Reshaping a nanobody against a Lichenicola cladoniae response regulator

Exposed leucines and methionines offer a binder grease to bury, but charged neighbours resist being covered without a polar partner. This site on a response regulator from Lichenicola cladoniae posed both demands, with a partly greasy, partly acidic helix lying beside a beta strand. The judgements of binding below rest on computed assessments of predicted structures, and nothing was measured.

Target sequence: MTKFGPRVLVADDEGLVLMVMAMALEDAGYEVLTACDGAEALALIEHPDQIRLVVTDINMPAFNGFDVAKRARERHPGLPIVFVTALPDQVYARVNGEPFHCLPKPFALQRLVTTVDEMLAEL

Starting nanobody: QVQLVESGGGSVQAGGSLRLSCAASGSTSSIDAMGWYRQAPGKQRELVAAIDTDGNTEYADFVKGRFTISRDNAKNTVYLQMNSLKPEDTAVYYCKAFRMRTSYDKDNSSYWGQGTQVTVSS

A model of the two together, with the target as the first chain:
């Protein structure tokens, strides 16, 4: 019997930033999938296995983080989304009327973990 | 299938320097990043620095330019140069290797070293 925490997806085209975020969430007990661009993220979102939360950067090749979030919510209604971005004003200008969390870069990794913990606890 | 061996720990006076080394062996071609963590008694383990195979680096805020992570790809070895050491840097330092999971049929794999003690006296 394998014991894992909830499955989360992390998408970011900056490889080391992606890896550091994934390591922090894995250390916190989550099962973590990683995607280095929007197309990889969308492919993982379409898989029949359940993802419980998405952490996504905005500026990614193939599909941006807004595309990822919209498709994720279409596939999994109510899926919690955390945007991570150096330009948080872009999130507010683009994501009208939809609930989300936004973590401005740079952020402490513990802040990411706390945000994910709180969002999944509210479900 | 990946083993990590840390070395270079020890005792120094405040303001001193130490250089930690972490040698990786085994299935090292699957490693996407390596890094250093530290854990002081009674505290949670925390990231110090990370480096990927291209040489990009990330540092914790408390480092403030005092530590430098570097990598020798030919030796599969990662170093942490620690300068201007303070008593609050006293901790066990752990090397970590990480492989990203990009599909449902693979596990993310974290490999940890055994740790090396760093003690900074005032």
């Amino acid at each position: 019997m394998t014991k894992f925490g909830p499955r989360v997806l992390v998408a970011d085209d900056e490889g080391l930033v992606l890896m550091v975020m994934a390591m922090a969430l894995e250390d916190a007990g989550y099962e973590v999938l990683t995607a280095c661009d929007g197309a990889e993220a969308l492919a993982l979102i379409e898989h029949p296995d359940q993802i419980r939360l998405v952490v996504t950067d905005i500026n990614m090749p193939a599909f941006n983080g807004f595309d990822v979030a919209k498709r994720a919510r279409e596939r999994h209604p109510g899926l919690p989304i955390v945007f991570v971005t150096a330009l948080p004003d872009q999130v507010y200008a683009r994501v009208n009327g939809e609930p989300f969390h936004c973590l401005p870069k740079p952020f402490a990794l513990q802040r990411l973990v706390t945000t994910v913990d709180e969002m999944l606890a509210e479900l | 299938q990946v083993q990590l061996v840390e070395s270079g720990g020890g005792s120094v006076q405040a303001g001193g320097s130490l250089r930690l080394s972490c040698a990786a062996s085994g299935s090292t071609s699957s490693i996407d990043a390596m890094g250093w963590y530290r854990q002081a008694p009674g505290k949670q383990r925390e990231l110090v620095a990370a480096i990927d195979t291209d040489g990009n680096t990330e540092y914790a805020d408390f480092v403030k330019g005092r530590f430098t992570i570097s990598r020798d790809n030919a030796k599969n070895t990662v170093y942490l140069q620690m300068n201007s050491l303070k008593p609050e840097d006293t901790a066990v330092y752990y090397c970590k290797a990480f492989r990203m999971r990009t599909s449902y049929d693979k596990d993310n794999s974290s490999y940890w070293g055994q740790g090396t003690q760093v003690t900074v006296s005032s």

Residues are numbered sequentially along each chain, without an antibody scheme. Initially, the binder's CDR1 and CDR2 met the target helix at Leu16, Met19 and Val20, while CDR3 ran from the target's Met23 and Asp27 across the strand at Thr34 to Leu44 and His47. Each trial modified the best design so far, the incumbent.

The first trial combined Asn56 to Ile in CDR2 with Tyr104 to Leu in CDR3, and the prediction was that the pair probably weakened binding. Asn56 had rested on the target's Leu16, while Tyr104 had lain among Arg7, Leu33, Leu44, His47 and Asp49. The variant could not be placed reliably on the target, and neither substitution could be blamed alone.

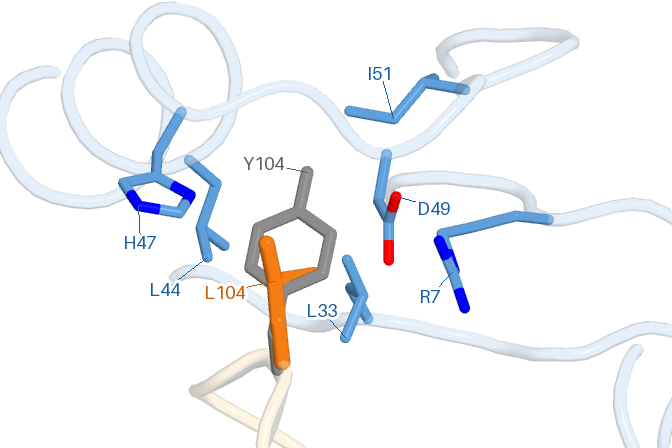
Tyr104 to Leu near the target's Arg7, Leu33, Leu44, His47 and Asp49, with the old side chain gray, the new one orange and target residues blue. These views use one predicted model apiece and draw its polar contacts as dashes; the text goes by what most predictions agree on, which may be fewer bonds.

The Met100 to Tyr variant, altered in CDR3, was no different from the incumbent in predicted binding. Tyrosine kept methionine's contacts with the target's Leu18, Met19 and Thr34 and added a hydrogen bond to the Gly15 backbone. That bond may only have repaid the cost of taking the hydroxyl out of water. Met100 stayed.

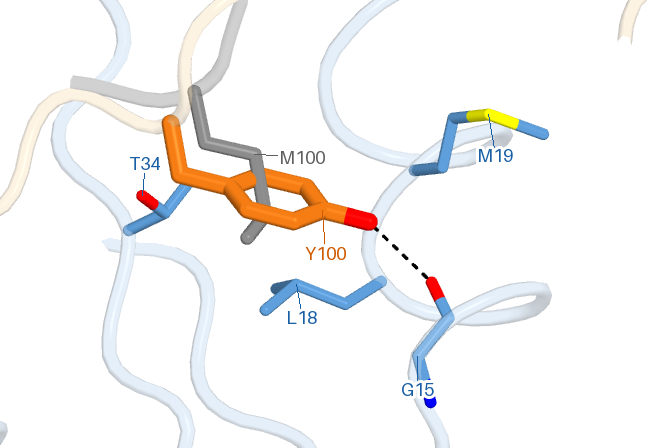
Met100 to Tyr beside the target's Gly15, Leu18, Met19 and Thr34.

Relative to the incumbent, Ala50 to Val in CDR2 made the nanobody a better predicted binder. Alanine had only grazed the target's Leu16 and Val20, whereas valine reached Met23, plausibly filling space over the greasy helix. The binder's Tyr37 also engaged Met23 and Asp27, though it had done so in the previous trial without benefit. Val50 was carried forward.

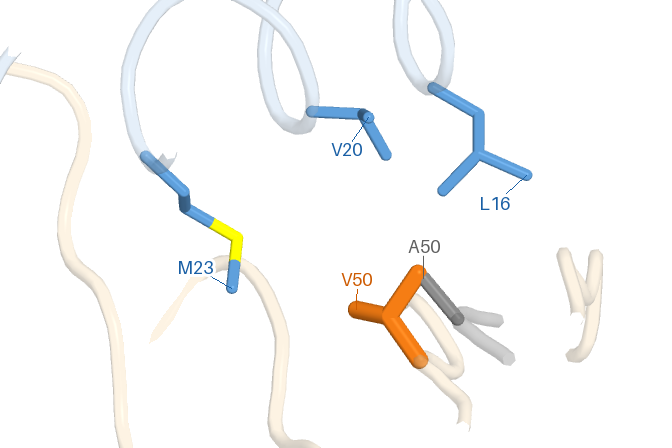
Ala50 to Val facing the target's Leu16, Val20 and Met23.

Phe98 to Tyr in CDR3 probably tightened binding, according to the modelling, and joined the incumbent. Both rings lay against the target's Met19, Ala22 and Met23, so the contacts did not explain the gain. The new hydroxyl may have suited the boundary between this greasy patch and the acidic Glu26.

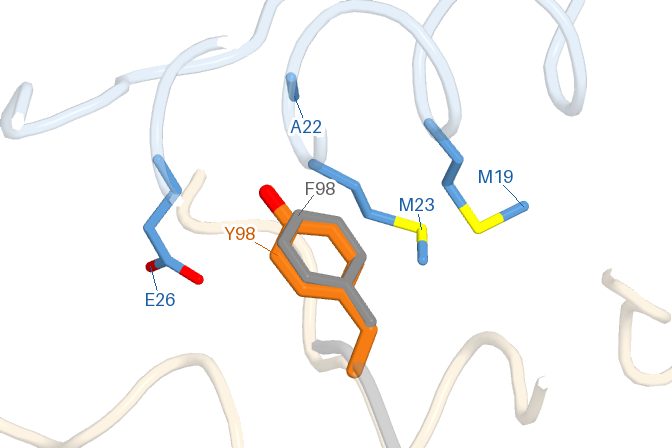
Phe98 to Tyr against the target's Met19, Ala22, Met23 and Glu26.

The Asp32 to Arg variant, altered in CDR1, was predicted to be a far weaker binder and was dropped. Aspartate had merely brushed the target's Met19, and arginine found no lasting partner. So small a contact could not explain the loss, though the added bulk or reversed charge may have disturbed the binder's loops.

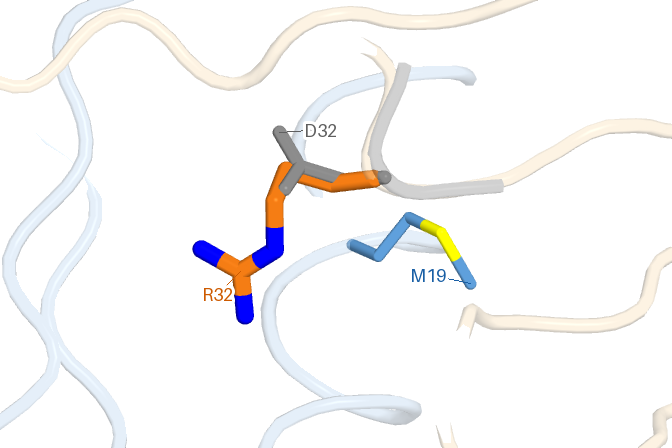
Asp32 to Arg near the target's Met19.

Against the incumbent, Arg101 to Ile in CDR3 gave an equivalent predicted binder and was not kept. Arginine's packing on the target's Val32 and Leu33 disappeared, but the hydrogen bonds from the binder's backbone to Thr34 survived. The main chain seemed to matter more here than the charge.

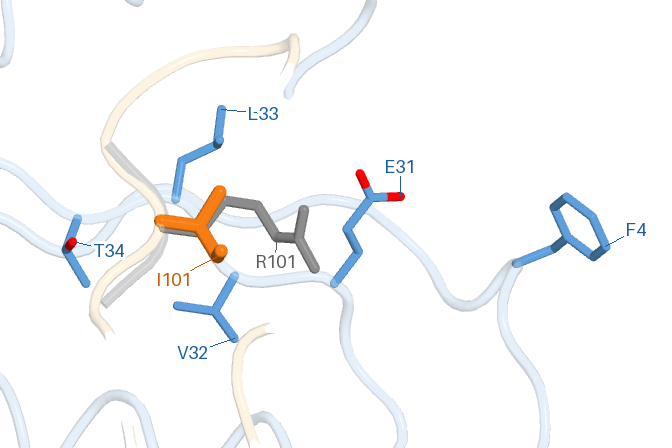
Arg101 to Ile along the target's Val32, Leu33 and Thr34.

Tyr98 to Leu probably left the nanobody binding far less tightly, by prediction, so tyrosine stayed. Leucine still touched the target's Met19 and Met23 but missed Ala22, and the binder's Lys96 came away from Met23. Methionine packs well on aromatic faces, and a branched aliphatic group was apparently a poor replacement.

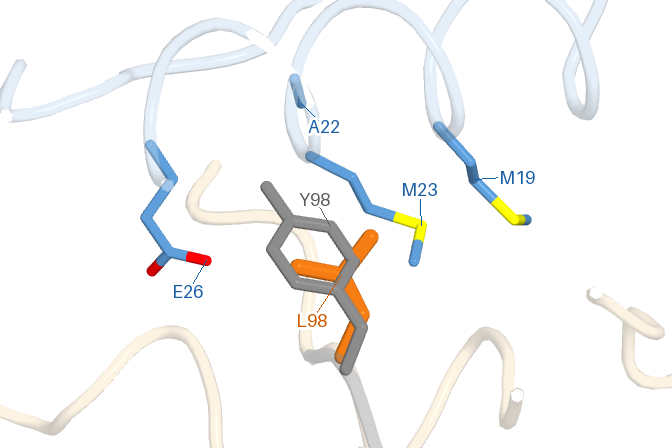
Tyr98 to Leu against the target's Met19, Ala22, Met23 and Glu26.

The variant pairing Thr102 to Ser with Ser109 to Tyr, both in CDR3, was a weaker predicted binder and was discarded. Position 102 skimmed the target's Thr34 and Leu44 either way. Ser109 had hydrogen bonded to the target's Glu26, which tyrosine scarcely touched. That lost bond was a plausible cause, although the substitutions were not separated.

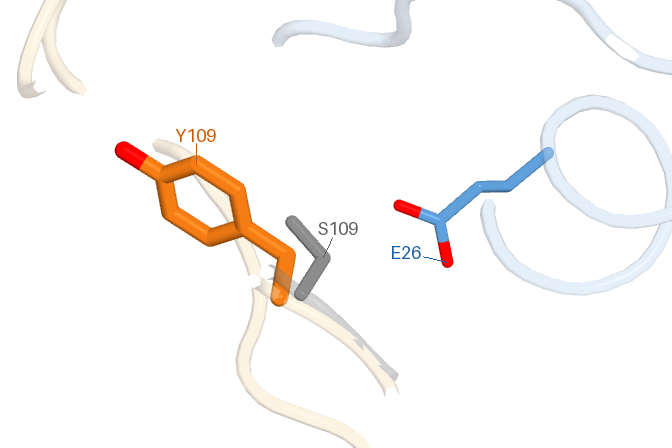
Ser109 to Tyr near the target's Glu26.

Compared with the incumbent, Tyr104 to Thr made a poorer predicted binder and was rejected. Threonine retained the target's Leu33 and His47 but gave up Arg7, Leu44 and Asp49, including tyrosine's hydrogen bond to the Leu44 backbone. It was presumably too short to span the patch.

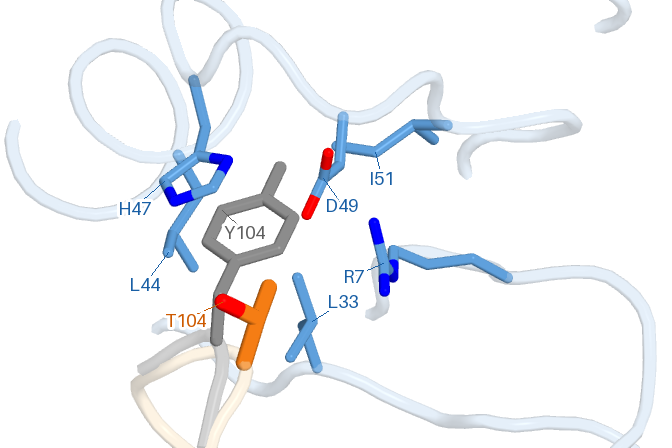
Tyr104 to Thr among the target's Arg7, Leu33, Leu44, His47 and Asp49.

Tyr104 to Arg probably loosened binding in the model, and tyrosine remained. Arginine kept the hydrogen bond to the target's Leu44 backbone and formed a salt bridge with Asp49, but it lost the packing on Leu33 and Leu44 and brought positive charge near Arg7. Reach alone did not seem to replace the ring.

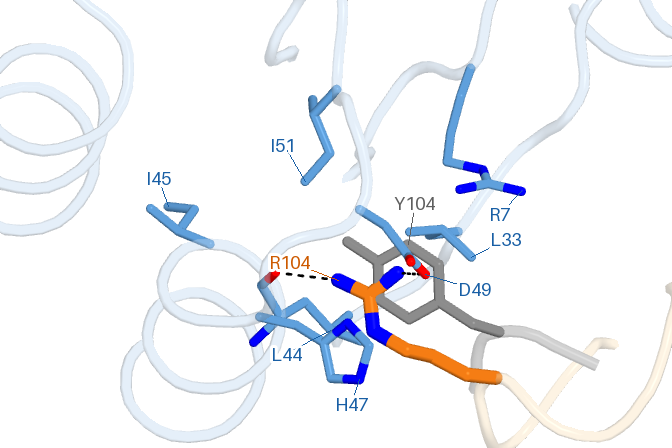
Tyr104 to Arg among the target's Arg7, Leu33, Leu44, His47 and Asp49.

The Lys106 to Ile variant, altered in CDR3, matched the incumbent in predicted binding and was set aside. Lysine had sat near the like charge of the target's Arg7, while isoleucine made no persistent contact. Any repulsion removed was probably mild, as is common where water screens charges.

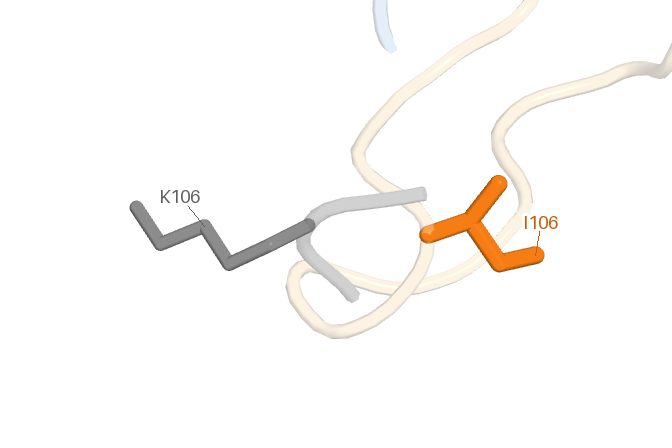
Lys106 to Ile, with the old binder laid onto the new pose and no target residue close enough to draw.

Relative to the incumbent, Tyr104 to Asn with Asp107 to Asn, also in CDR3, made a poorer predicted binder, and neither was kept. Asn104 only grazed the target's Arg7, Leu33 and His47, while position 107 lost a faint touch on Phe4. The earlier single substitutions made the missing ring the likelier cause.

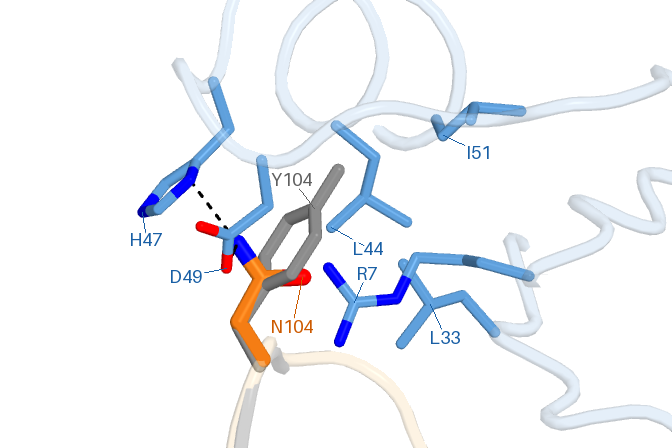
Tyr104 to Asn near the target's Arg7, Leu33 and His47.

Tyr98 to His with Ser110 to Asp in CDR3 probably left predicted binding far weaker, and both were dropped. Histidine held the target's Met19 and Met23 but not Ala22, and aspartate replaced serine's hydrogen bond to Glu26 with a like charge. The smaller, more polar ring, the repulsion or both could have been responsible.

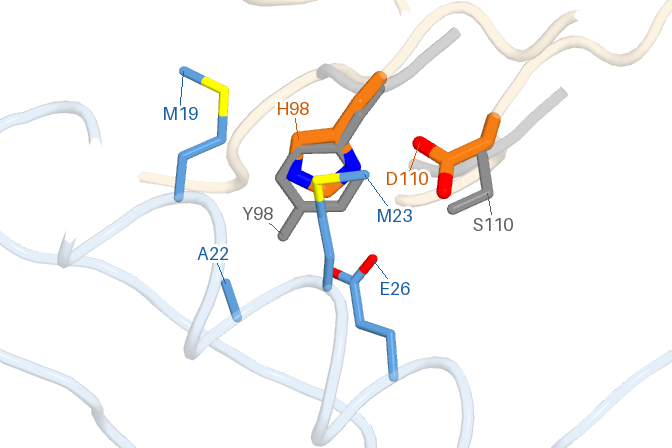
Tyr98 to His and Ser110 to Asp near the target's Met19, Ala22, Met23 and Glu26.

The Arg101 to Gly variant was a weaker predicted binder and was not retained. The binder shifted on the target, and position 101 lost both its packing and its backbone bonds to Thr34. Since isoleucine had preserved those bonds, glycine's flexibility may have let the loop slip from the strand.

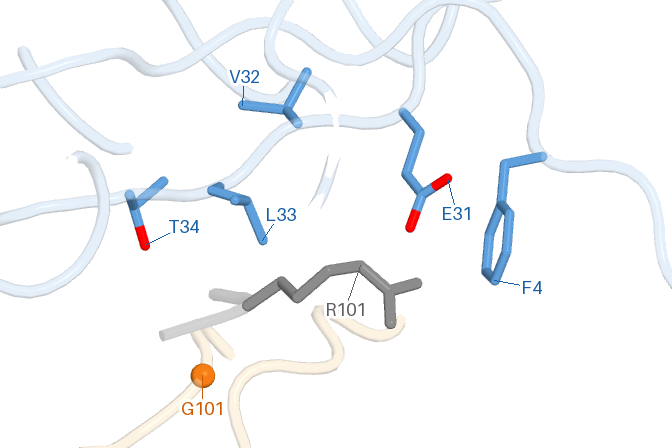
Arg101 to Gly along the target's Val32, Leu33 and Thr34.

Against the incumbent, Lys96 to Arg with Ser109 to Thr, both in CDR3, made a better predicted binder, and the pair was carried forward. Arginine kept lysine's packing on the target's Met23 and salt bridge with Asp27. Threonine kept serine's hydrogen bond to Glu26 and added packing there. The binder's Tyr98 also bonded to Glu26, while its Tyr37 let go of Met23 and Asp27. The acidic end of the helix may have been held more snugly, but neither substitution could take sole credit.

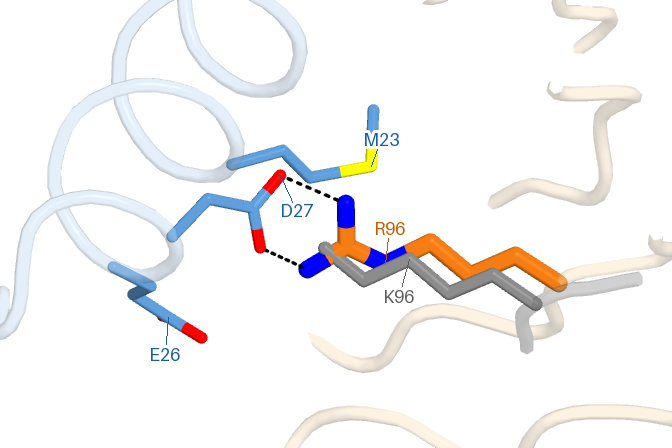
Lys96 to Arg beside the target's Met23, Glu26 and Asp27.

Glu58 to Asp in CDR2 probably left binding just as tight, the modelling suggested, so glutamate stayed. Both acids leaned on the target's Leu16, a contact that apparently did not need the extra methylene.

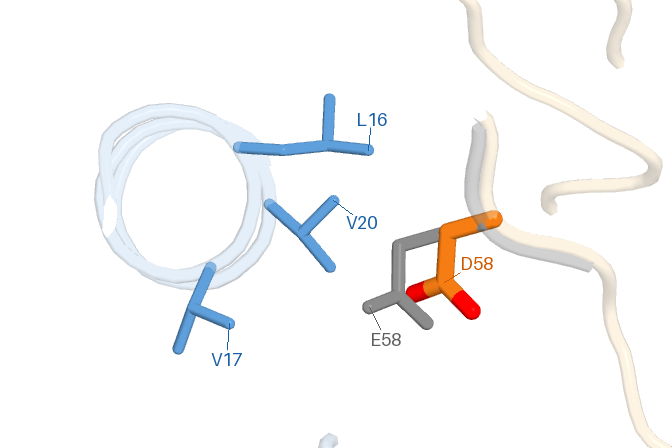
Glu58 to Asp near the target's Leu16, Val17 and Val20.

The Ser103 to Arg variant, altered in CDR3, was indistinguishable in predicted binding and was passed over. Either residue only skirted the target's Leu33 and Leu44, suggesting that this side chain mostly faced water.

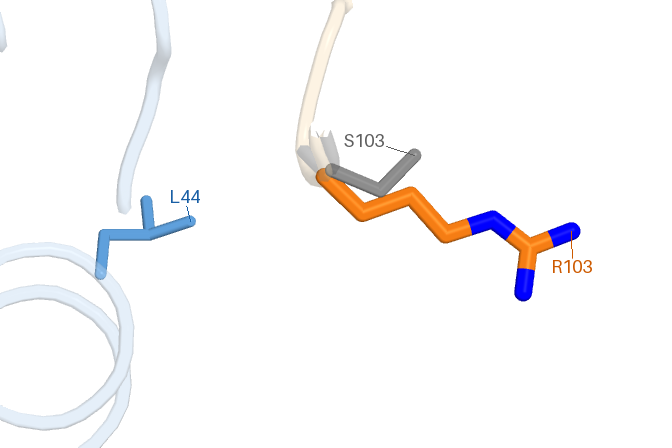
Ser103 to Arg near the target's Leu44.

Relative to the incumbent, Val50 to Leu gave an equivalent predicted binder, so valine remained. In the incumbent's model, valine now rested on the target's Leu16, and leucine covered both Leu16 and Met23. Growing beyond alanine had seemed useful, but further bulk brought no evident return.

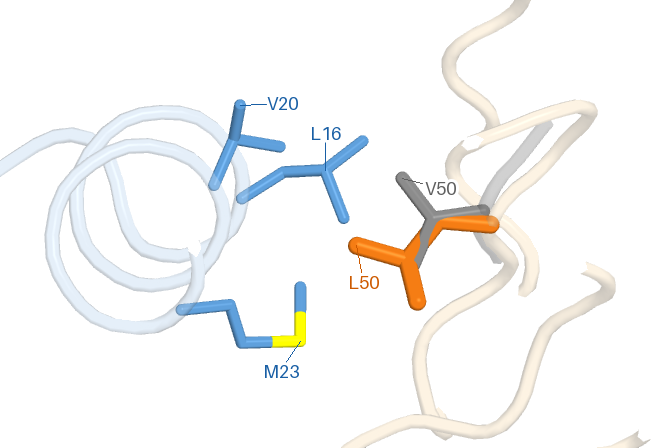
Val50 to Leu facing the target's Leu16, Val20 and Met23.

The best design carried Ala50 to Val, Lys96 to Arg, Phe98 to Tyr and Ser109 to Thr. It was predicted to bind far better than the starting nanobody, with a confidently modelled interface.

Final nanobody: QVQLVESGGGSVQAGGSLRLSCAASGSTSSIDAMGWYRQAPGKQRELVAVIDTDGNTEYADFVKGRFTISRDNAKNTVYLQMNSLKPEDTAVYYCRAYRMRTSYDKDNTSYWGQGTQVTVSS

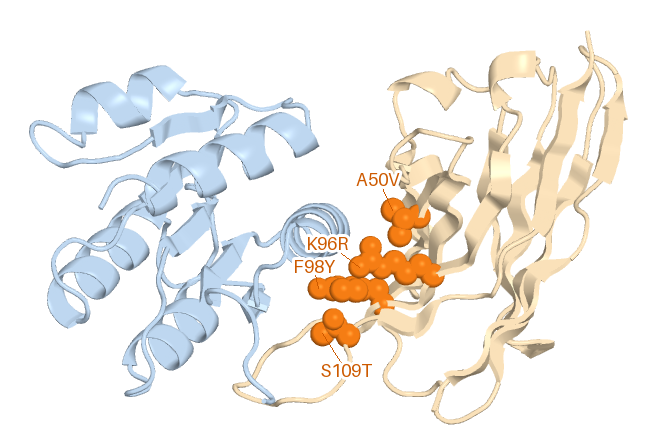
The final complex, with the target pale blue, the binder pale orange and side chains that differ from the start as orange spheres.

Overall, the predictions favored tyrosine at binder position 98, over the target's Met19 and Met23 and beside Glu26, and at 104, spanning Leu33, Leu44 and His47. They favored a medium aliphatic side chain at 50 against the helix, methionine or tyrosine at 100, and a residue at 101 that kept its backbone bonded to Thr34. At the acidic end of the helix, they favored arginine at 96 for the target's Asp27 together with threonine at 109 for Glu26. Binder positions 58, 103 and 106 tolerated the changes tried. The predictions argued against giving up the large ring at 98 or 104, against glycine at 101 and arginine at 32, and, less certainly because they were tested only in pairs, against bulk at 109 or an acid at 110.